# Side-chain replacements in a minibinder against an Archaeoglobales Roadblock/LAMTOR2 domain-containing protein

Target sequence: MLSRIYQILSILDDPSLIFIGVFRIDGDPILVRCKDKIILLKIVDWLDGHIKASLDMIVAEELGEIGTKFKDLFVRLVPLSKTLVLVMIANEEMSLYKFEMDISSLRSALS

Starting binder, 64 residues: SRIMLKIFLNVHAQVPDPKEKREFAERFLPVLKRKLKRVAGKDPEEARETERSIRTVERIIRAA

Structure prediction before any mutation:
Amino acid sequence: MLSRIYQILSILDDPSLIFIGVFRIDGDPILVRCKDKIILLKIVDWLDGHIKASLDMIVAEELGEIGTKFKDLFVRLVPLSKTLVLVMIANEEMSLYKFEMDISSLRSALS
Amino acid sequence: SRIMLKIFLNVHAQVPDPKEKREFAERFLPVLKRKLKRVAGKDPEEARETERSIRTVERIIRAA
Repeated sequence: MLSRIYQILSILDDPSLIFIGVFRIDGDPILVRCKDKIILLKIVDWLDGHIKASLDMIVAEELGEIGTKFKDLFVRLVPLSKTLVLVMIANEEMSLYKFEMDISSLRSALS
Repeated sequence: SRIMLKIFLNVHAQVPDPKEKREFAERFLPVLKRKLKRVAGKDPEEARETERSIRTVERIIRAA
């Protein structure tokens, strides 16, 4: 399990992504990466206040993803399986959509 | 909720330099204290959990 999560983050290790993390669907972070600690400190409060509600909505409405904006940052939550969600944050919205084939492959591998 | 602390701990564990680890913890502590002010008197369970998180980070700073 954990080694597969490291693989996910390695595949998506791209400088256009400010934050990337794999969370359990209940909101528990498993593994996250954010190179700029100053930026991380600005967003953790928002994540703490919103991530659980967003994941609950994904489950309740069976959403394929959630996209939202926090100040000048773009946030995308993408279910990978019944239990895992990918969280991506970037300065540019298009950066969040560069990995569609990788995400599709991960979904297939985790199903 | 411990989500904020768990994100911090996850990133903190990935910092190789002890001085950077301590500095990062010292910068995170005010973020937790702001959350405590926000939830104190409104959500007692969240306040208690935030206080526990603050103590955890203070312990990390002292040990560094």

The target site comprised a strand (Ile30 to Cys34), the preceding loop, and a helical face carrying hydrophobic Leu40, Leu41 and Val44 beside acidic Asp45 and Asp48. The binder's first helix spanned these elements, and its second lay against the helical face. All structures and effects on binding were computed, not measured.

Each candidate was built on and compared with the baseline, the best design up to that point. Replaced residues are the binder's, and the partners they touched are the target's.

1. Alanine was placed at both Lys6, which touched target Pro29 and formed a salt bridge with Asp28, and third-helix Glu46, which lay near the like-charged Asp48. Predicted binding was unchanged. Ala6 kept only Pro29, but binder Arg2 took over the bridge, possibly compensating.

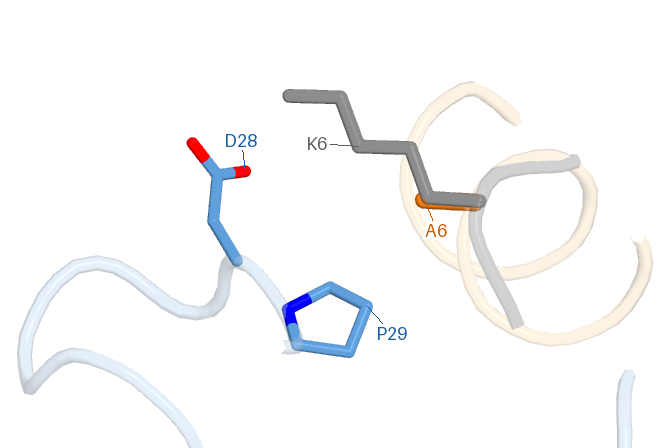
Alanine in place of Lys6 near target Asp28 and Pro29, with the old side chain gray, the new orange and target residues blue. Each close-up shows one of several predicted models, with close polar atoms joined by dashes; only those that persist from model to model count as bonds in the text.

2. This candidate had phenylalanine in place of Val11, which touched target Leu40, and lysine in place of Glu46, near Asp48. The modelled interface deteriorated. Phe11 added Cys34 and Lys37, and Lys46 paired with Asp48, but binder Ser1 lost its hydrogen bond there. The contacts offered no clear explanation.

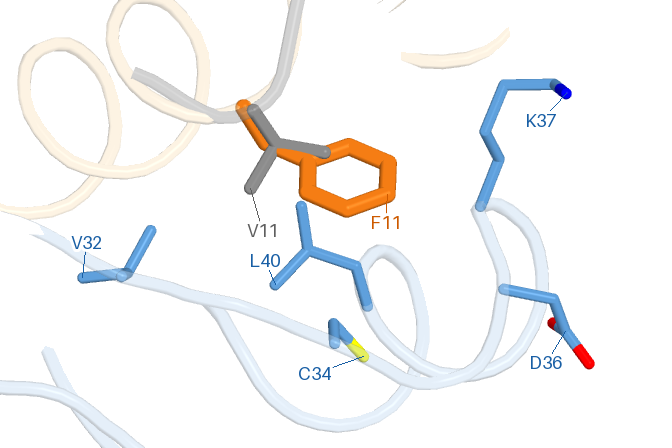
Phenylalanine in place of Val11 near target Cys34, Lys37 and Leu40.

3. Asparagine stood in place of Ser1, hydrogen-bonded to target Asp48, and tryptophan in place of second-helix Phe28, against Leu41. The calculation showed no preference. Asn1 kept the bond and Trp28 added Leu40 and Val44, gains perhaps offset by first-helix contacts lost with target Ile51 and Phe23.

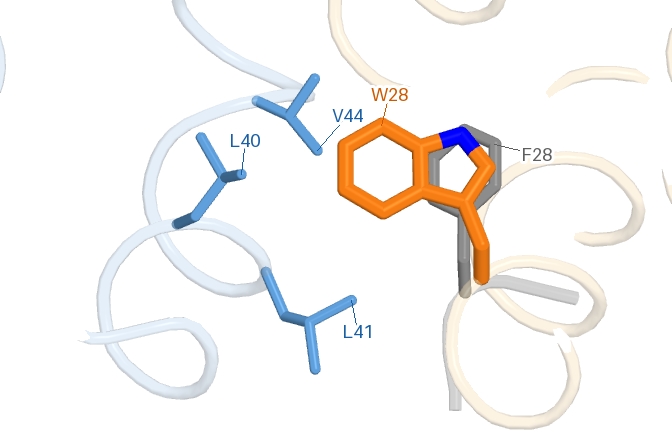
Tryptophan in place of Phe28 near target Leu40, Leu41 and Val44.

4. Asparagine in place of Ser1, the partner of target Asp48, accompanied tyrosine in place of second-helix Phe24, which rested on Lys37, Leu40 and Leu41. Predicted binding was reduced. Tyr24 bonded to the Lys37 backbone but left Leu40, and Asn1 made no lasting contact. A hydroxyl may suit this nonpolar patch poorly.

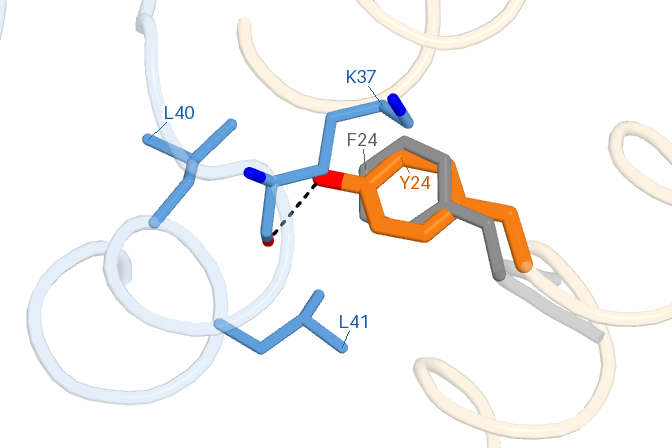
Tyrosine in place of Phe24 near target Lys37, Leu40 and Leu41.

5. Valine was put in place of Phe24, on that same patch, and glutamine in place of Arg38, salt-bridged to target Asp45. The calculation disfavored the pair. Val24 reached only Lys37 and Gln38 merely grazed Asp45, so lost hydrophobic cover, lost charge pairing or both were likely responsible.

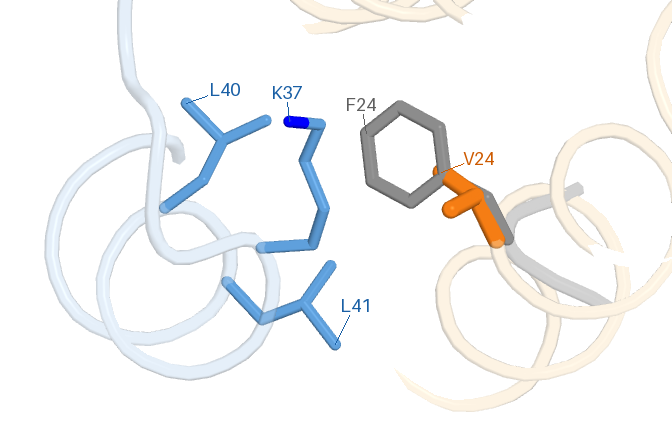
Valine in place of Phe24 near target Lys37, Leu40 and Leu41.

6. Lysine in place of Ser1 and histidine in place of Glu46 altered two neighbors of target Asp48. Predicted binding stayed level. Neither new residue held a steady contact, suggesting that the hydrogen bond and the repulsion were minor or cancelled out.

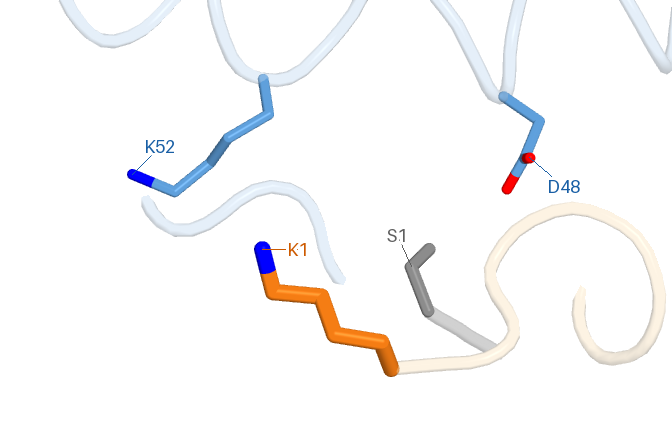
Lysine in place of Ser1 near target Asp48 and Lys52.

7. This candidate carried phenylalanine in place of Lys6, beside target Asp28 and Pro29, and alanine in place of Arg27, against Leu41. Predicted binding improved, and both replacements entered the baseline. Phe6 gave up the salt bridge and lay along Pro29, Ile30, Leu31 and Val32, while Ala27 retained Leu41 and binder Ile7 gained Phe19 and Leu40. Covering the nonpolar strand plausibly helped, although neither replacement was tested alone.

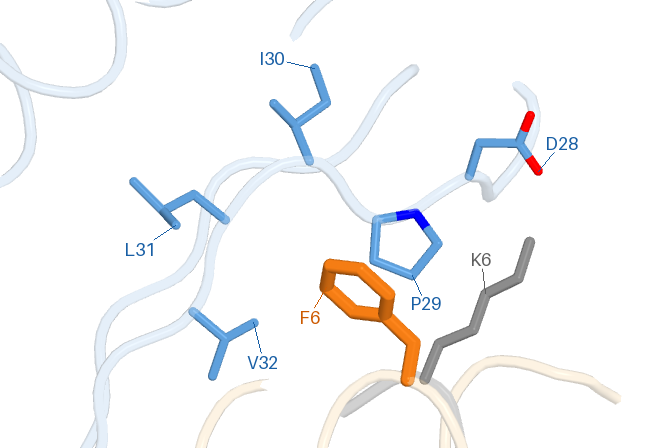
Phenylalanine in place of Lys6 near target Asp28 through Val32.

8. Phenylalanine went in place of Asn10, hydrogen-bonded to the target Val32 backbone, and leucine in place of Phe28, now against Leu41 and Val44. The modelled interface deteriorated sharply. Phe10 occupied Pro29 through Val32, binder Phe6 lost Ile30 and Leu31, and Leu28 lost Val44. The two rings may have competed for one surface while second-helix packing thinned.

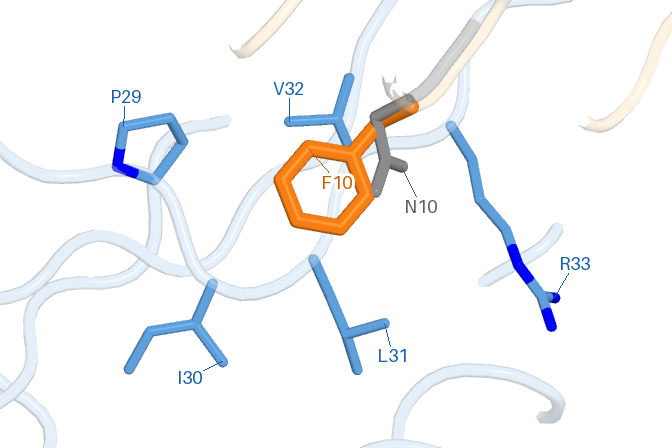
Phenylalanine in place of Asn10 near target Pro29 through Arg33.

9. Glycine in place of Gln14, bonded to the target Val32 backbone, was combined with valine in place of Ala40, a loop residue without a stable partner. Predicted binding was unaltered. Neither new residue engaged the target, so the bond appeared dispensable.

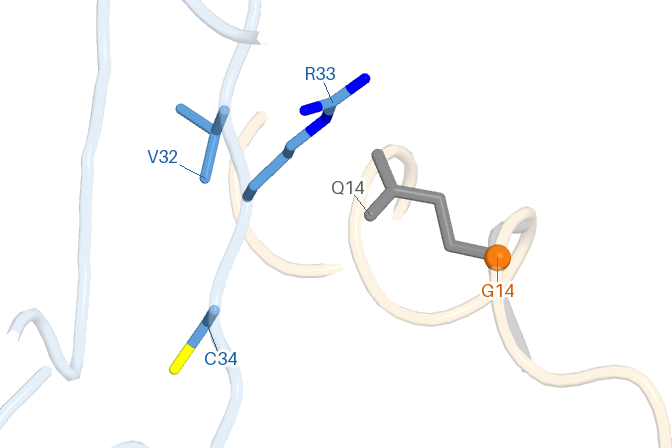
Glycine in place of Gln14 near target Val32, Arg33 and Cys34.

10. Leucine stood in place of Phe6, which covered target Pro29 through Val32, and asparagine in place of Glu46, near Asp48. The candidate was disfavored by the calculation. Leu6 touched only Asp28 and Pro29, and Asn46 had no steady partner. Uncovering the strand probably outweighed any relief of repulsion.

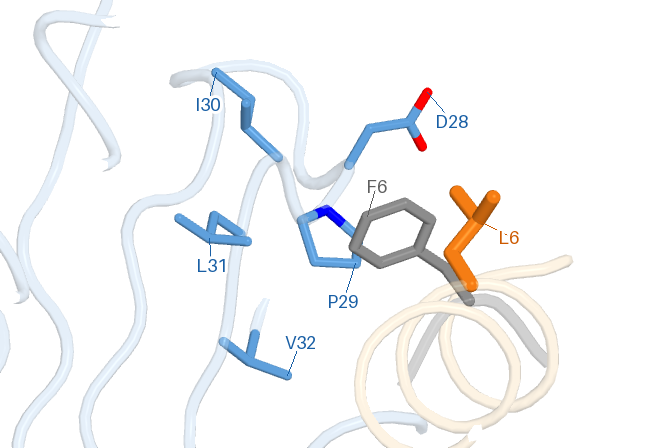
Leucine in place of Phe6 near target Asp28 through Val32.

11. The replacements were methionine in place of Ile3, against target Phe23, Asp48 and Ile51, and isoleucine in place of loop residue Val15, against Lys37. The modelled interface fared about the same. Ile15 kept Lys37 and Met3 added Gly27 and Pro29, but binder Phe6 lost Ile30 and Leu31, perhaps an even trade.

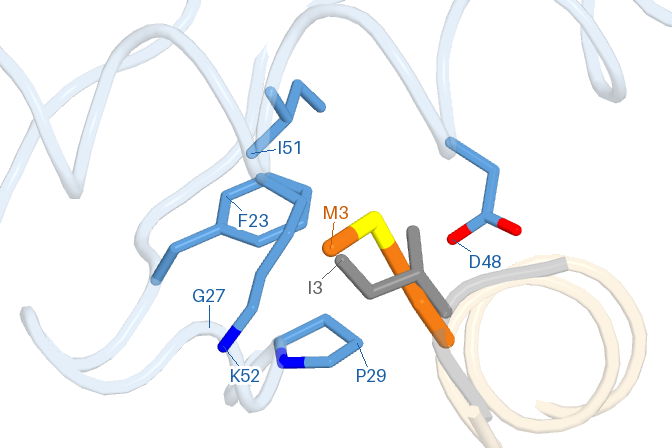
Methionine in place of Ile3 near target Phe23, Gly27, Pro29, Asp48 and Ile51.

12. Tyrosine in place of Phe6, on the target strand, came with glutamine in place of Ala27, against Leu41. Predicted binding fell. Gln27 kept Leu41, whereas Tyr6 touched only Asp28 and Pro29, as leucine had. The cost of burying a hydroxyl may have turned the ring away from the strand.

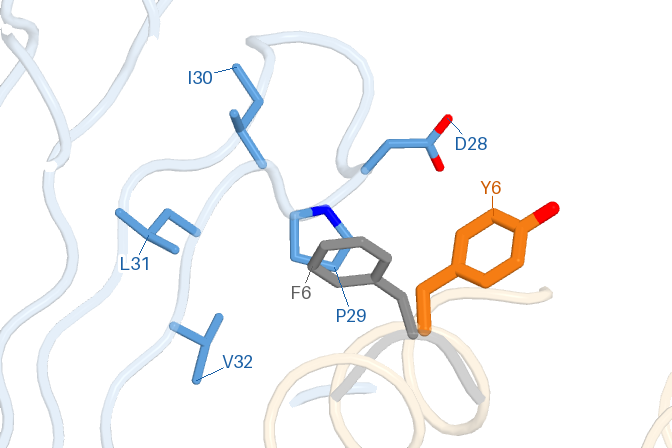
Tyrosine in place of Phe6 near target Asp28 through Val32.

13. This candidate had tyrosine in place of Phe24, then touching target Lys37 and Leu41, and leucine in place of Val31, which brushed Leu41 and Val44. The calculation disfavored it. Tyr24 kept both partners and binder Leu31 met Leu41, but binder Val11, Gln14 and Ala27 lost contacts. Added bulk or polarity may have shifted the helices.

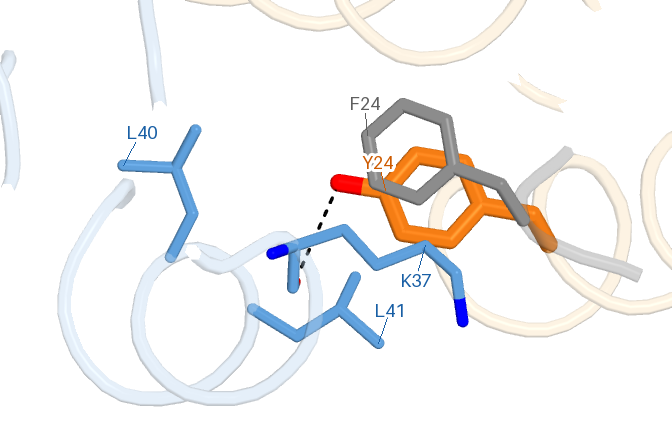
Tyrosine in place of Phe24 near target Lys37, Leu40 and Leu41.

14. Serine was put in place of Asn10, bonded to the target Val32 backbone, and tyrosine in place of Phe28, against Leu41 and Val44. The modelled interface improved, and both replacements were carried forward. Ser10 touched Val32 without the bond, Tyr28 kept the same partners, and binder Phe24 regained Leu40. Better seating is possible, but the contacts did not reveal which replacement helped.

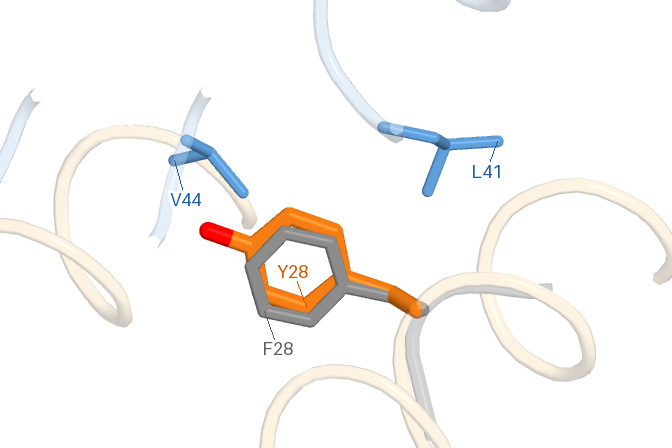
Tyrosine in place of Phe28 near target Leu41 and Val44.

15. Glycine in place of Gln14, bonded to target Val32, was paired with isoleucine in place of Val15, against Lys37. Predicted binding was unchanged. Ile15 kept Lys37, and losing the backbone hydrogen bond again seemed to cost little.

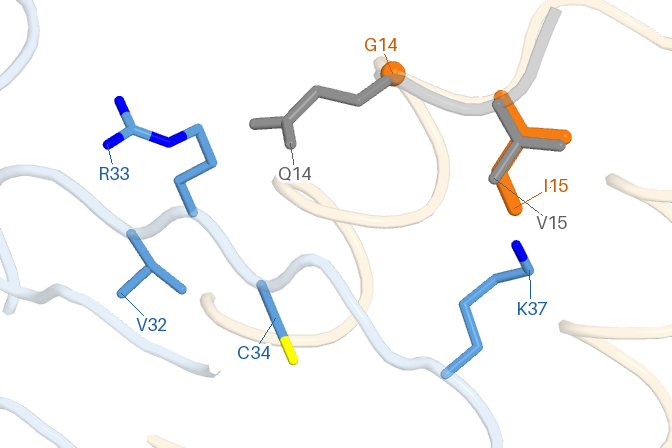
Glycine in place of Gln14 and isoleucine in place of Val15 near target Val32, Arg33, Cys34 and Lys37.

16. Isoleucine stood in place of both Arg2, which had no regular partner, and Arg38, salt-bridged to target Asp45. Predicted binding was greatly reduced. The binder could not be placed reliably, so its contacts were unknown. Removing two positive charges facing an acidic site was a plausible cause.

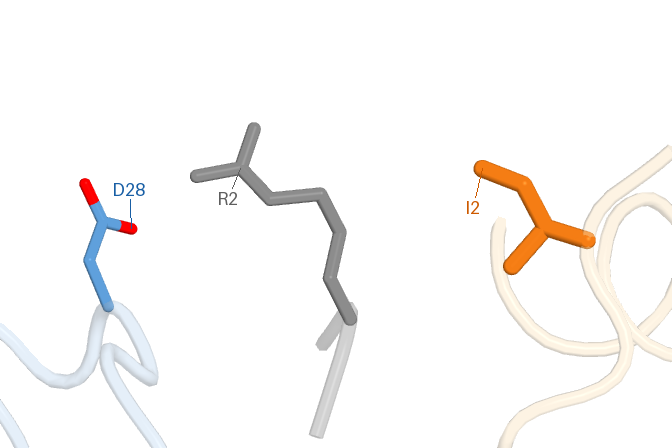
Isoleucine in place of Arg2 near target Asp28, with the candidate superimposed on the baseline's pose.

Candidate 14 was the best design, carrying Phe6, Ser10, Ala27 and Tyr28. Its interface was confidently modelled, and its predicted binding was greatly improved over the start.

Final sequence: SRIMLFIFLSVHAQVPDPKEKREFAEAYLPVLKRKLKRVAGKDPEEARETERSIRTVERIIRAA

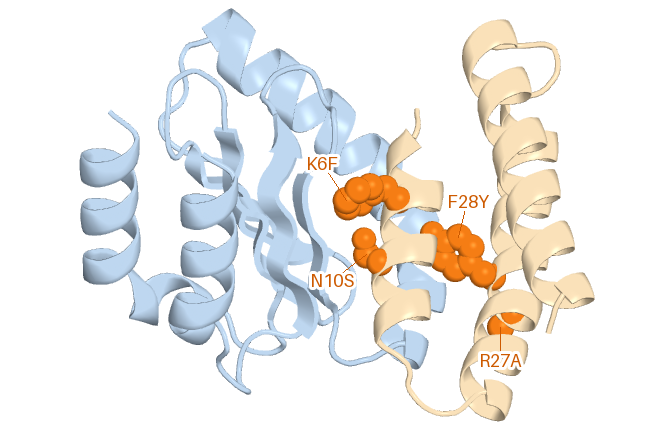
The final complex, with the target pale blue, the binder pale orange and side chains differing from the start as orange spheres.

The predictions favored a hydrophobic binder face bordered by positive charge. On the first helix, Phe6 covered target Pro29 through Val32, supported by binder Ile3, Met4, Ile7 and Val11, with a small residue at position 10. On the second, Phe24, Ala27 and Tyr28 covered the target patch around Leu41, while binder Lys35 and Arg38 paired with Asp48 and Asp45, respectively. Binder positions 1, 14, 15 and 46 tolerated some changes.

Because replacements came in pairs, individual preferences remain inferences. The calculation disfavored candidates with leucine or tyrosine at binder position 6, phenylalanine at 10 or 11, tyrosine or valine at 24, leucine at 28, or an uncharged residue at 38.